The target is the putative two-component-system connector protein YcgZ from Mixta, or possibly one domain of it: MMQQQRWTPEAGCKPVQPYAMADSTIPTRQETLGQVVEDILRAGQSVNRKAICSRLLVKLDGAAGTEMETHYHGLLALVLGRE

The starting binder is a nanobody of 121 residues: QVQLQESGGGLEQPGGSLRLSCATSGVTVSDDIMGWYRQAPGKQRELVATFFNERRKYYADFVEGRFTISRDNAKNTVYLQMNGLRPEDTAVYYCHALVEPEDTGDDADYWGQGTQVTVSS

Predicted starting complex, target first:
């Protein structure tokens, strides 16, 4: 999965916020995965399925008892669904 | 060198039980993501259950509380206890490990040879 990187500083006029726990709006899968990948890159780490799962597991632990549990569980299943 | 070897498959009647075992070497069962997938004829391989870490497991919706994944760290073995078996559970079941060897930046999937589970109707 290789995408040519395209940067436009004014792209993304959408009202998408960084994910926060307690947010009344459940983020899309793309929003959560985008933030996870960004966090991995900022930490100077390689982007791979283990790194993504590790970050999602931290978010899941912080989401115990909330609607976000189902969201993070679904993302973990998506990441591991590859053969 | 990673090796996964499944056992415990067989023929059962509906409502019966089986316990699958996956003996491993070259992985750390407590540290790597370990799990079970299944593949029925003509279908894609699908996730059944996985250990993400010591505290977190995942089960696919179709499991419906019937299967339990467990591990024995001293034996480096992962198990799948399957209860309430249905004909729809008929498939080859594969042990799986997701490992990042040598900090290369790439992870890799490792699979066992599979064990056949057949539930008669």
């Amino acid at each position: 999965m290789m995408q040519q990187q395209r940067w436009t500083p004014e792209a993304g006029c959408k009202p998408v916020q960084p994910y926060a726990m307690a947010d009344s709006t459940i983020p899309t899968r793309q929003e959560t995965l985008g933030q996870v990948v960004e966090d991995i890159l900022r930490a100077g780490q390689s982007v791979n399925r283990k790194a993504i799962c590790s970050r999602l597991l931290v978010k899941l632990d912080g989401a115990a008892g909330t609607e976000m549990e189902t969201h993070y569980h679904g993302l973990l299943a998506l990441v591991l669904g590859r053969e | 060198q990673v090796q996964l070897q499944e056992s415990g498959g067989g023929l059962e009647q509906p409502g019966g039980s089986l316990r699958l075992s996956c003996a491993t070497s070259g992985v750390t069962v407590s540290d790597d993501i370990m799990g079970w997938y299944r593949q029925a004829p003509g279908k894609q391989r699908e996730l059944v259950a996985t250990f993400f870490n010591e505290r977190r497991k995942y089960y696919a919706d179709f499991v419906e509380g019937r299967f339990t994944i467990s591990r024995d760290n001293a034996k480096n073995t992962v198990y799948l206890q399957m209860n309430g078996l249905r004909p729809e559970d008929t498939a080859v079941y594969y042990c799986h490990a997701l490992v990042e060897p040598e900090d290369t930046g790439d992870d890799a999937d490792y699979w066992g040879q599979g064990t056949q589970v057949t539930v008669s109707s």

Residues are numbered sequentially along each chain, not by an antibody scheme, and all mutations are in the nanobody. Every structure here is a prediction, and every change in binding is calculated from a modelled interface rather than measured.

The site is mostly helical. At one end, the target's Asn48 leads from a loop into a helix that begins with the basic pair Arg49 and Lys50. In the middle, Cys53, Leu57, Leu76, Ala77 and Leu80 make a hydrophobic patch, with Leu60 and the acidic Asp61 beyond it. The nanobody meets the basic end with CDR1 and CDR3, and lays CDR2 across the patch toward Asp61. The starting sequence is our first working design.

## Design 1: L98D

With L98D in CDR3, the modelled interaction gets weaker. Leu98 lies against the target's Arg49 and Lys50, so an acid might seem a natural partner, but the variant cannot be placed reliably on the target. Arginine and lysine have long hydrocarbon stems, and leucine probably covers these in a way that a short, charged aspartate cannot.

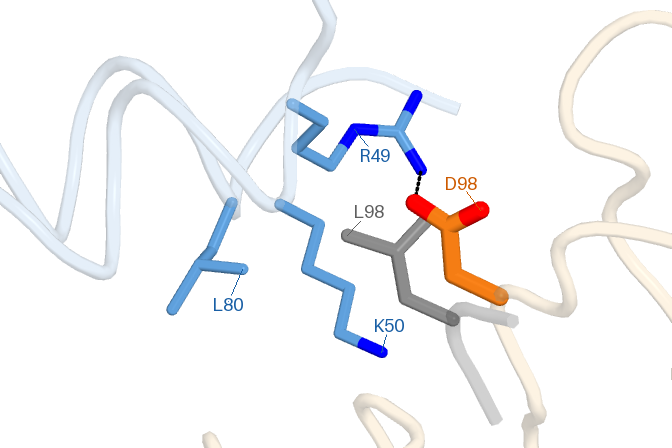
L98D beside the target's Arg49, Lys50 and Leu80, with the old side chain in gray, the new one in orange and target residues in blue. Dashes in these pictures mark polar contacts in a single prediction; a bond that most other predictions lack is treated as absent in the text.

## Design 2: L98P/A108P/D109T

L98P/A108P/D109T, all in CDR3, is disfavored by the calculation, and no dependable binding mode emerges. The mutations remove Leu98 from the target's Arg49 and Lys50, replace an alanine that only grazes Arg49, and give up Asp109's salt bridge to that arginine. The prolines may also distort the loop, but we cannot separate these effects.

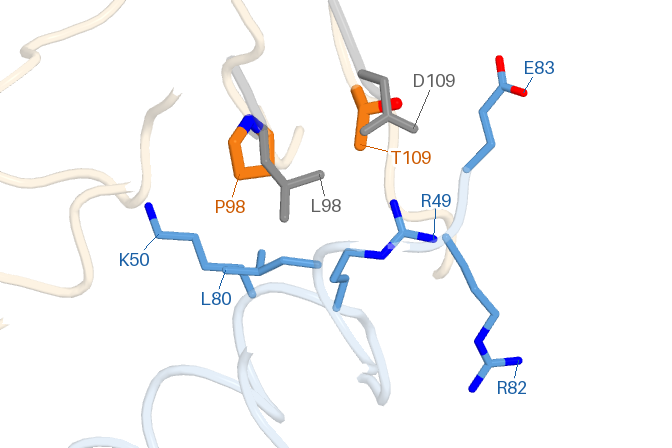
L98P and D109T with the target's Arg49, Lys50, Leu80, Arg82 and Glu83.

## Design 3: F52S/G105N

Combining F52S in CDR2 with G105N in CDR3 weakens the modelled interaction and leaves the nanobody's placement uncertain. Phe52 normally sits among the target's Cys53, Leu57, Leu76 and Leu80, a surface that a small polar serine could hardly cover. Gly105 makes a backbone hydrogen bond to the target's Asn48, which a side chain might disturb. Either change could be responsible.

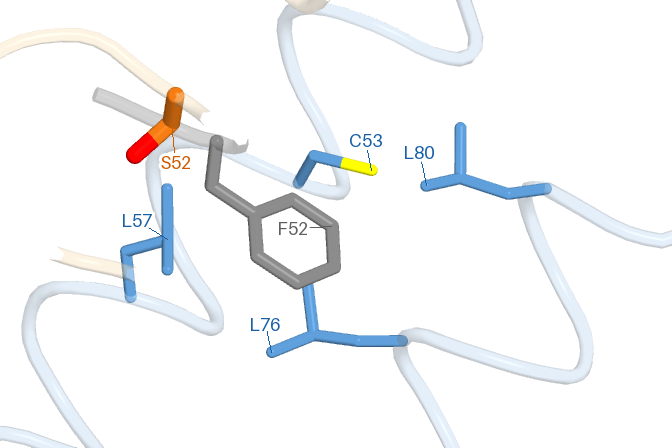
F52S, laid onto the earlier design's pose, with the target's Cys53, Leu57, Leu76 and Leu80.

## Design 4: R56H

R56H in CDR2 makes the modelled interaction stronger. The arginine rests on the target's Leu57 and forms a salt bridge with Asp61. Histidine keeps Leu57, also packs against Leu60 and Asp61, and hydrogen-bonds to the carboxylate. A compact polar ring seems to suit this border between hydrophobic and charged surface, especially as the nanobody's Arg55 already supplies a salt bridge to Asp61.

Elsewhere, the nanobody's Asp31 gains a backbone hydrogen bond to the target's Lys50, framework Leu47 reaches the target's Arg82, and Ile33 leaves the target's Leu80. The R56H variant becomes the working design.

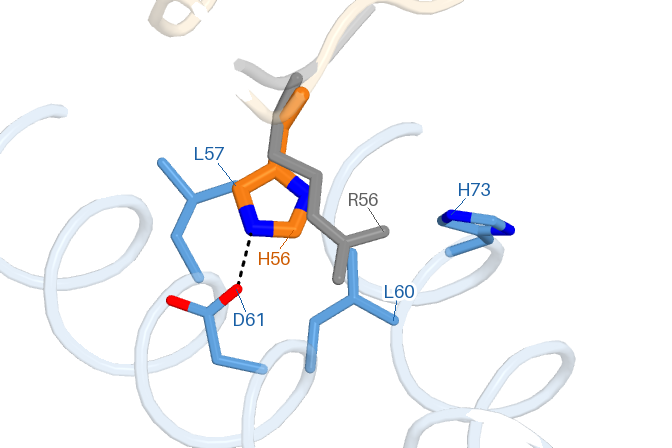
R56H with the target's Leu57, Leu60, Asp61 and His73.

## Design 5: I33P/D106E

The calculation disfavors I33P/D106E. In CDR1, Ile33 lies on the target's Cys53, whereas proline touches Lys50 instead. In CDR3, Asp106 only brushes the target's Asn48, and glutamate finds no lasting partner. The nanobody's Leu47 also moves from the target's Arg82 to Leu80. Poorer coverage of Cys53 or a constrained CDR1 backbone could explain the result, though neither mutation is tested alone.

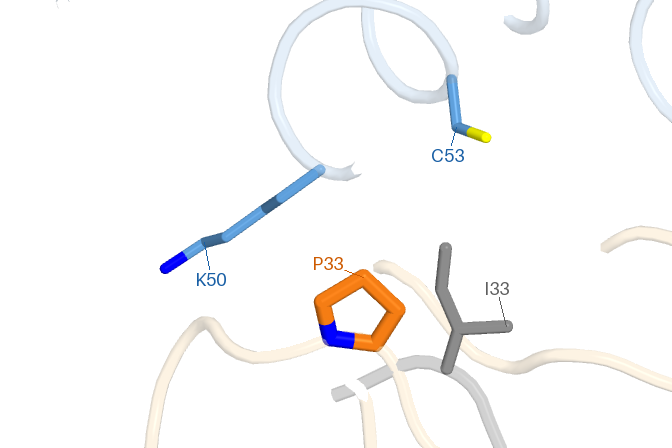
I33P with the target's Lys50 and Cys53.

## Design 6: F52W

F52W gives a weaker modelled interaction. Phenylalanine spans the target's Leu57, Leu76 and Leu80, but tryptophan holds only Leu57, and the nanobody shifts. Its Arg55 and His56 both lose their polar bonds to the target's Asp61, and His56 comes off Leu60. The larger ring apparently fits the patch poorly and displaces its CDR2 neighbours.

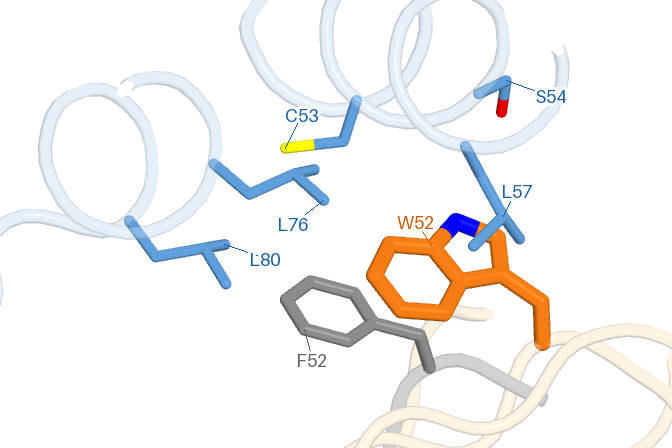
F52W with the target's Cys53, Ser54, Leu57, Leu76 and Leu80.

## Design 7: D32G/F52L/E100M

With D32G/F52L/E100M, the modelled interaction gets much weaker, and the complex has no trustworthy arrangement. Each CDR gives something up: Asp32's salt bridge to the target's Lys50, Phe52's ring on the leucine patch, and Glu100's hydrogen bond to the target's Asn48. Altering these anchors together probably leaves too little to orient the nanobody.

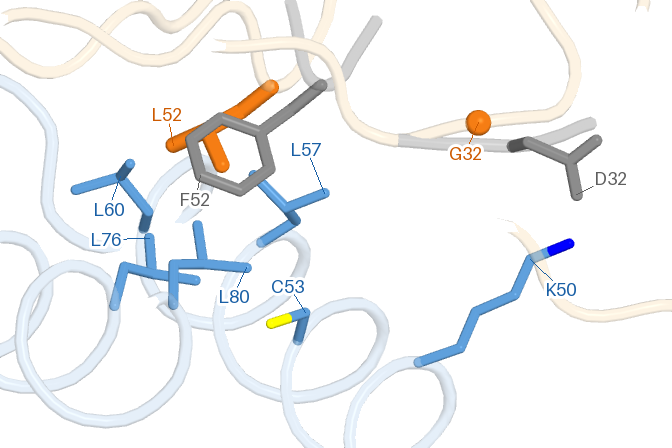
F52L and D32G with the target's Lys50, Cys53, Leu57, Leu60, Leu76 and Leu80.

## Design 8: I33L

The conservative CDR1 swap I33L is disfavored by the calculation. Leucine keeps isoleucine's contact with the target's Cys53 and adds Lys50, while the nanobody's Leu47 loses the target's Arg82. These contacts do not readily explain the result. Isoleucine's branch close to the backbone may simply fit better here.

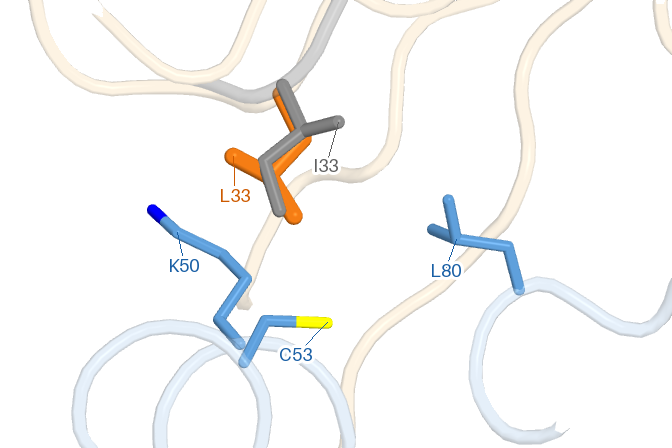
I33L with the target's Lys50, Cys53 and Leu80.

## Design 9: D107E

D107E in CDR3 leaves the modelled interaction essentially unchanged. Like aspartate, glutamate packs against the target's Asn48 and Arg49, forms a salt bridge with Arg49, and hydrogen-bonds to the backbone of Arg49 and Lys50. The first turn of a helix exposes backbone NH groups, and either carboxylate seems able to cap them. The nanobody's Leu47 loses Arg82 and its Leu98 loses Lys50, with no evident net cost. The working design keeps Asp107.

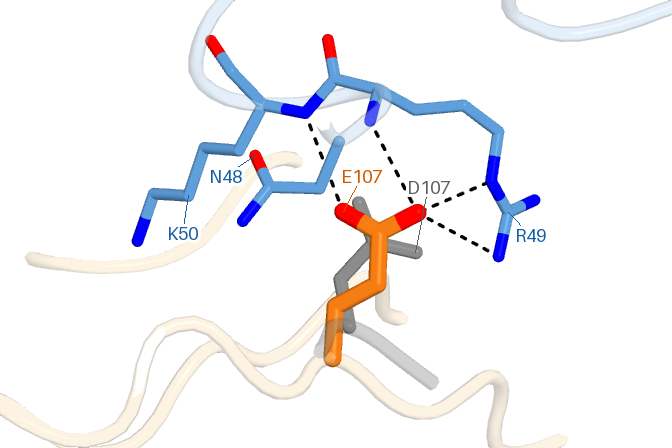
D107E with the target's Asn48, Arg49 and Lys50.

## Design 10: D31E/Y58M/D106L

The modelled interaction gets stronger with D31E/Y58M/D106L. The clearest change is in CDR2, where Tyr58 has no stable contact in the working design and methionine settles onto the target's Leu76 and Ala77. A flexible nonpolar chain plausibly follows this helical surface better than a rigid ring.

Glu31 keeps the backbone hydrogen bond to the target's Lys50, Leu106 skims Asn48 as aspartate does, and His56 loses the target's Leu60. Met58 is the likeliest contributor, but its effect is not isolated. All three mutations join R56H in the working design.

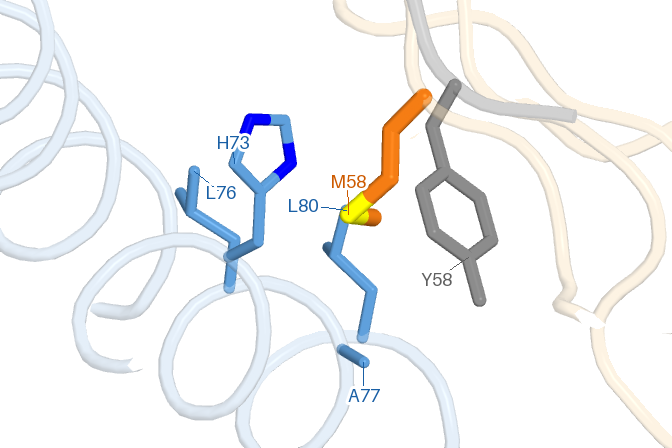
Y58M with the target's His73, Leu76, Ala77 and Leu80.

## Design 11: L98Y/E100L/A108V

L98Y/E100L/A108V in CDR3 is strongly disfavored by the calculation. Tyr98 trades leucine's packing on the target's Lys50 for Leu80, stays on Arg49, and hydrogen-bonds to Arg49 and the Leu80 backbone. Leu100 touches the target's Asn48 without glutamate's hydrogen bond, and Val108 loses alanine's slight contact with Arg49.

The nanobody also shifts, breaking the hydrogen bonds from Gly105 to Asn48 and from Asp107 to the Lys50 backbone. Tyrosine's new contacts apparently cannot make up for the disruption around the start of the helix.

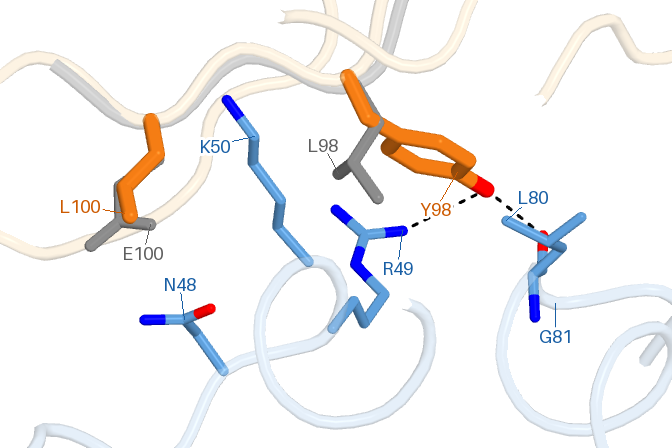
L98Y and E100L with the target's Asn48, Arg49, Lys50, Leu80 and Gly81.

## Design 12: I33V/F52G

Under I33V/F52G, the modelled interaction weakens sharply. Valine keeps the target's Cys53 but not Lys50, both of which Ile33 now touches. Glycine hardly reaches Leu57, leaving bare the patch that Phe52 covers. The nanobody's His56 and Met58 find extra packing nearby, but Arg55 loses the target's Asp61 and Gly105 loses Asn48. The missing ring is probably the main cost, although valine may contribute.

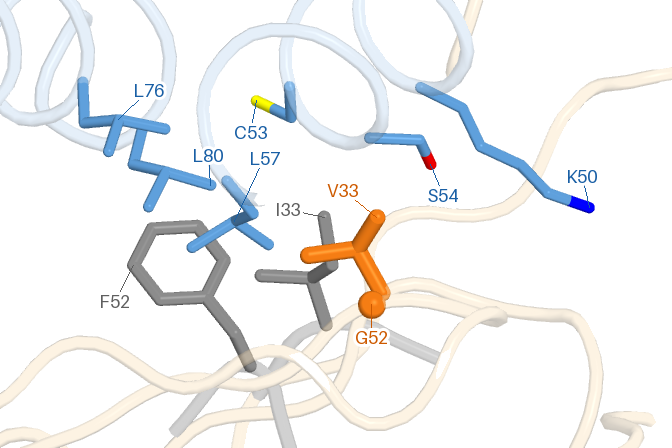
I33V and F52G with the target's Lys50, Cys53, Ser54, Leu57, Leu76 and Leu80.

## Design 13: G105V/D109A

The CDR3 pair G105V/D109A is disfavored by the calculation. Val105 preserves the backbone hydrogen bond to the target's Asn48 and adds packing on Ser46, while Glu100 picks up the target's Lys50. Ala109 touches the target's Glu83 but cannot make aspartate's salt bridge to Arg49. That lost charge pair is the most visible explanation, though valine could also strain the loop.

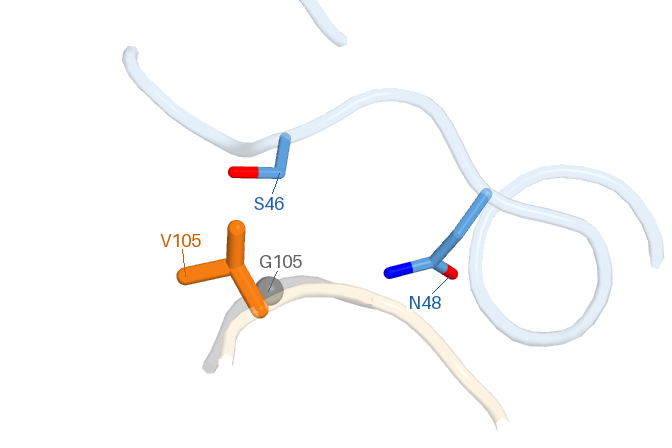
G105V with the target's Ser46 and Asn48.

## Design 14: F52L/G105A/D109N

F52L/G105A/D109N also yields a weaker modelled interaction. Leu52 holds the target's Leu57 and Leu76 but misses Cys53 and Leu80. Ala105 and Asn109 make no persistent contacts, forfeiting the hydrogen bond to the target's Asn48 and the salt bridge to Arg49.

The nanobody's Asp32 also loses the target's Lys50, and its Tyr37 and Thr50 both lose Leu80. New contacts from its Asn53, His56 and Pro101, to Asp61, Leu60 and Asn48 respectively, do not appear to compensate.

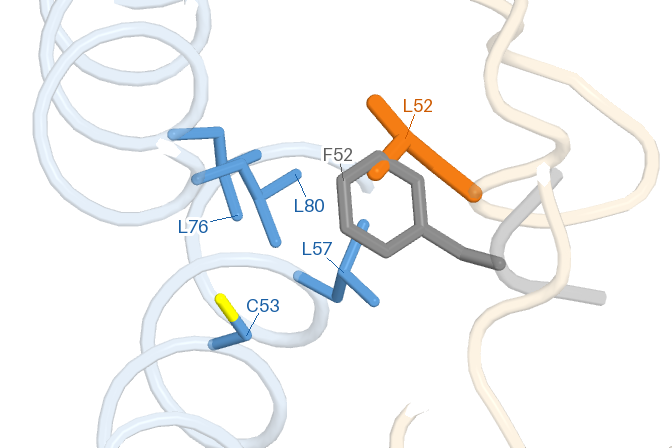
F52L with the target's Cys53, Leu57, Leu76 and Leu80.

## Design 15: H56F/L106K/D107A

The calculation heavily disfavors H56F/L106K/D107A. Phe56 packs against the target's Leu57, Leu60 and Asp61 but lacks histidine's hydrogen bond. Lys106 remains marginal at Asn48, while bringing positive charge toward the target's basic end. Ala107 retains only packing on Asn48, surrendering the helix cap and the salt bridge to Arg49.

The nanobody's Ile33 and Phe52 also slip off Lys50 and Cys53, respectively. Since glutamate is tolerated at 107, the missing carboxylate is a leading suspect, though not an isolated one.

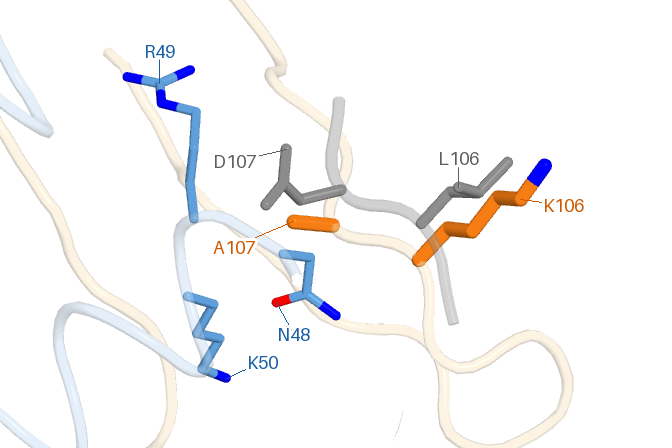
D107A and L106K with the target's Asn48, Arg49 and Lys50.

## Design 16: T28L/A108Y

With T28L/A108Y, the modelled interaction gets stronger. Neither threonine nor leucine at 28 in CDR1 engages the target consistently, and Tyr108 in CDR3 only grazes the target's Arg49, as alanine does. The contacts do not explain the gain, which might be an indirect effect on loop shape. Both mutations enter the working design.

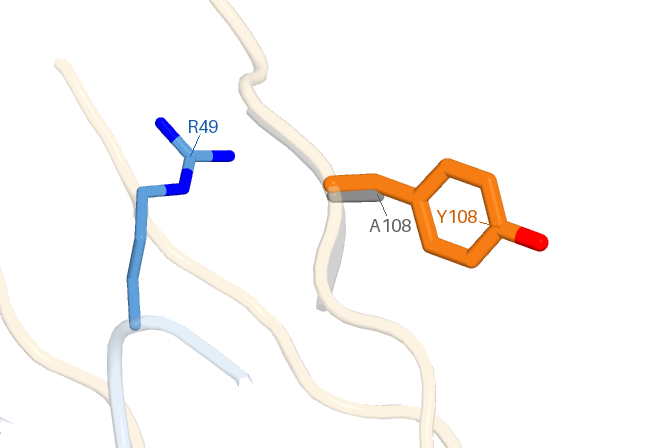
A108Y with the target's Arg49.

## Design 17: E31Q/I33F/L98A

E31Q/I33F/L98A makes the modelled interaction far weaker. Gln31 keeps the backbone hydrogen bond to the target's Lys50. Phe33 leaves Lys50 and spreads over Cys53, Leu57 and Leu80, while Ala98 abandons Arg49 and Lys50 and scarcely reaches Leu80.

The nanobody's Phe52 loses Cys53 and its Thr50 loses Leu80, although His56 adds packing on the target's Leu60 and Asp61. The new ring may be crowding its neighbours while alanine leaves the basic pair uncovered.

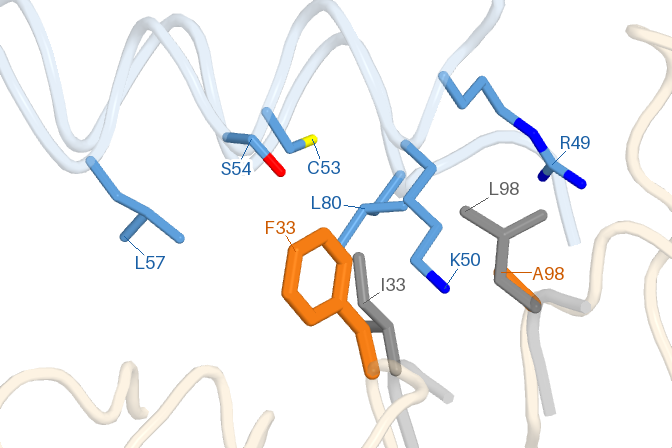
I33F and L98A with the target's Arg49, Lys50, Cys53, Ser54, Leu57 and Leu80.

## The final design

The best of the run is design 16, carrying T28L/D31E/R56H/Y58M/D106L/A108Y. Its interface is predicted with confidence, and its modelled interaction is much stronger than that of the starting nanobody.

Its sequence is: QVQLQESGGGLEQPGGSLRLSCATSGVLVSEDIMGWYRQAPGKQRELVATFFNERHKMYADFVEGRFTISRDNAKNTVYLQMNGLRPEDTAVYYCHALVEPEDTGLDYDYWGQGTQVTVSS

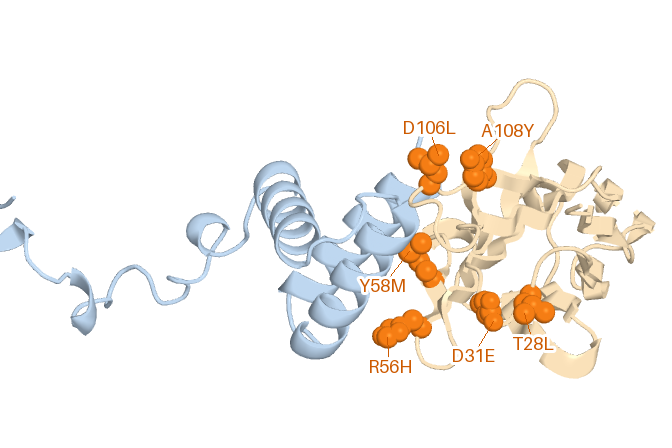
The whole final complex, with the target in pale blue, the nanobody in pale orange and the side chains that differ from the start as orange spheres.

## What this target wants

On the hydrophobic patch, the predictions favor side chains of the right shape. Phe52 covers the target's Cys53, Leu57, Leu76 and Leu80, supported by Ile33 and Thr50, while framework Tyr37 hydrogen-bonds to the Leu80 backbone. Met58 extends the coverage to Ala77, although its benefit is seen only alongside other mutations. At the target's Asp61, the favored pairing is Arg55 for charge and His56 for packing and a hydrogen bond.

At the basic end, the predictions favor acids arranged around a leucine. The nanobody needs a carboxylate at 107, either aspartate or glutamate, to cap the helix and pair with the target's Arg49. Asp109 and Asp32 answer Arg49 and Lys50, Glu100 and the Gly105 backbone hold Asn48, and Leu98 lies against the basic side chains.

The calculations argue against replacing Phe52, Ile33 or Leu98, since every design that does so is disfavored. The same is true of removing the acids at 32, 100, 107 or 109, though those are only tested in combination. Above all, avoid adding bulk or contacts at the expense of these anchors.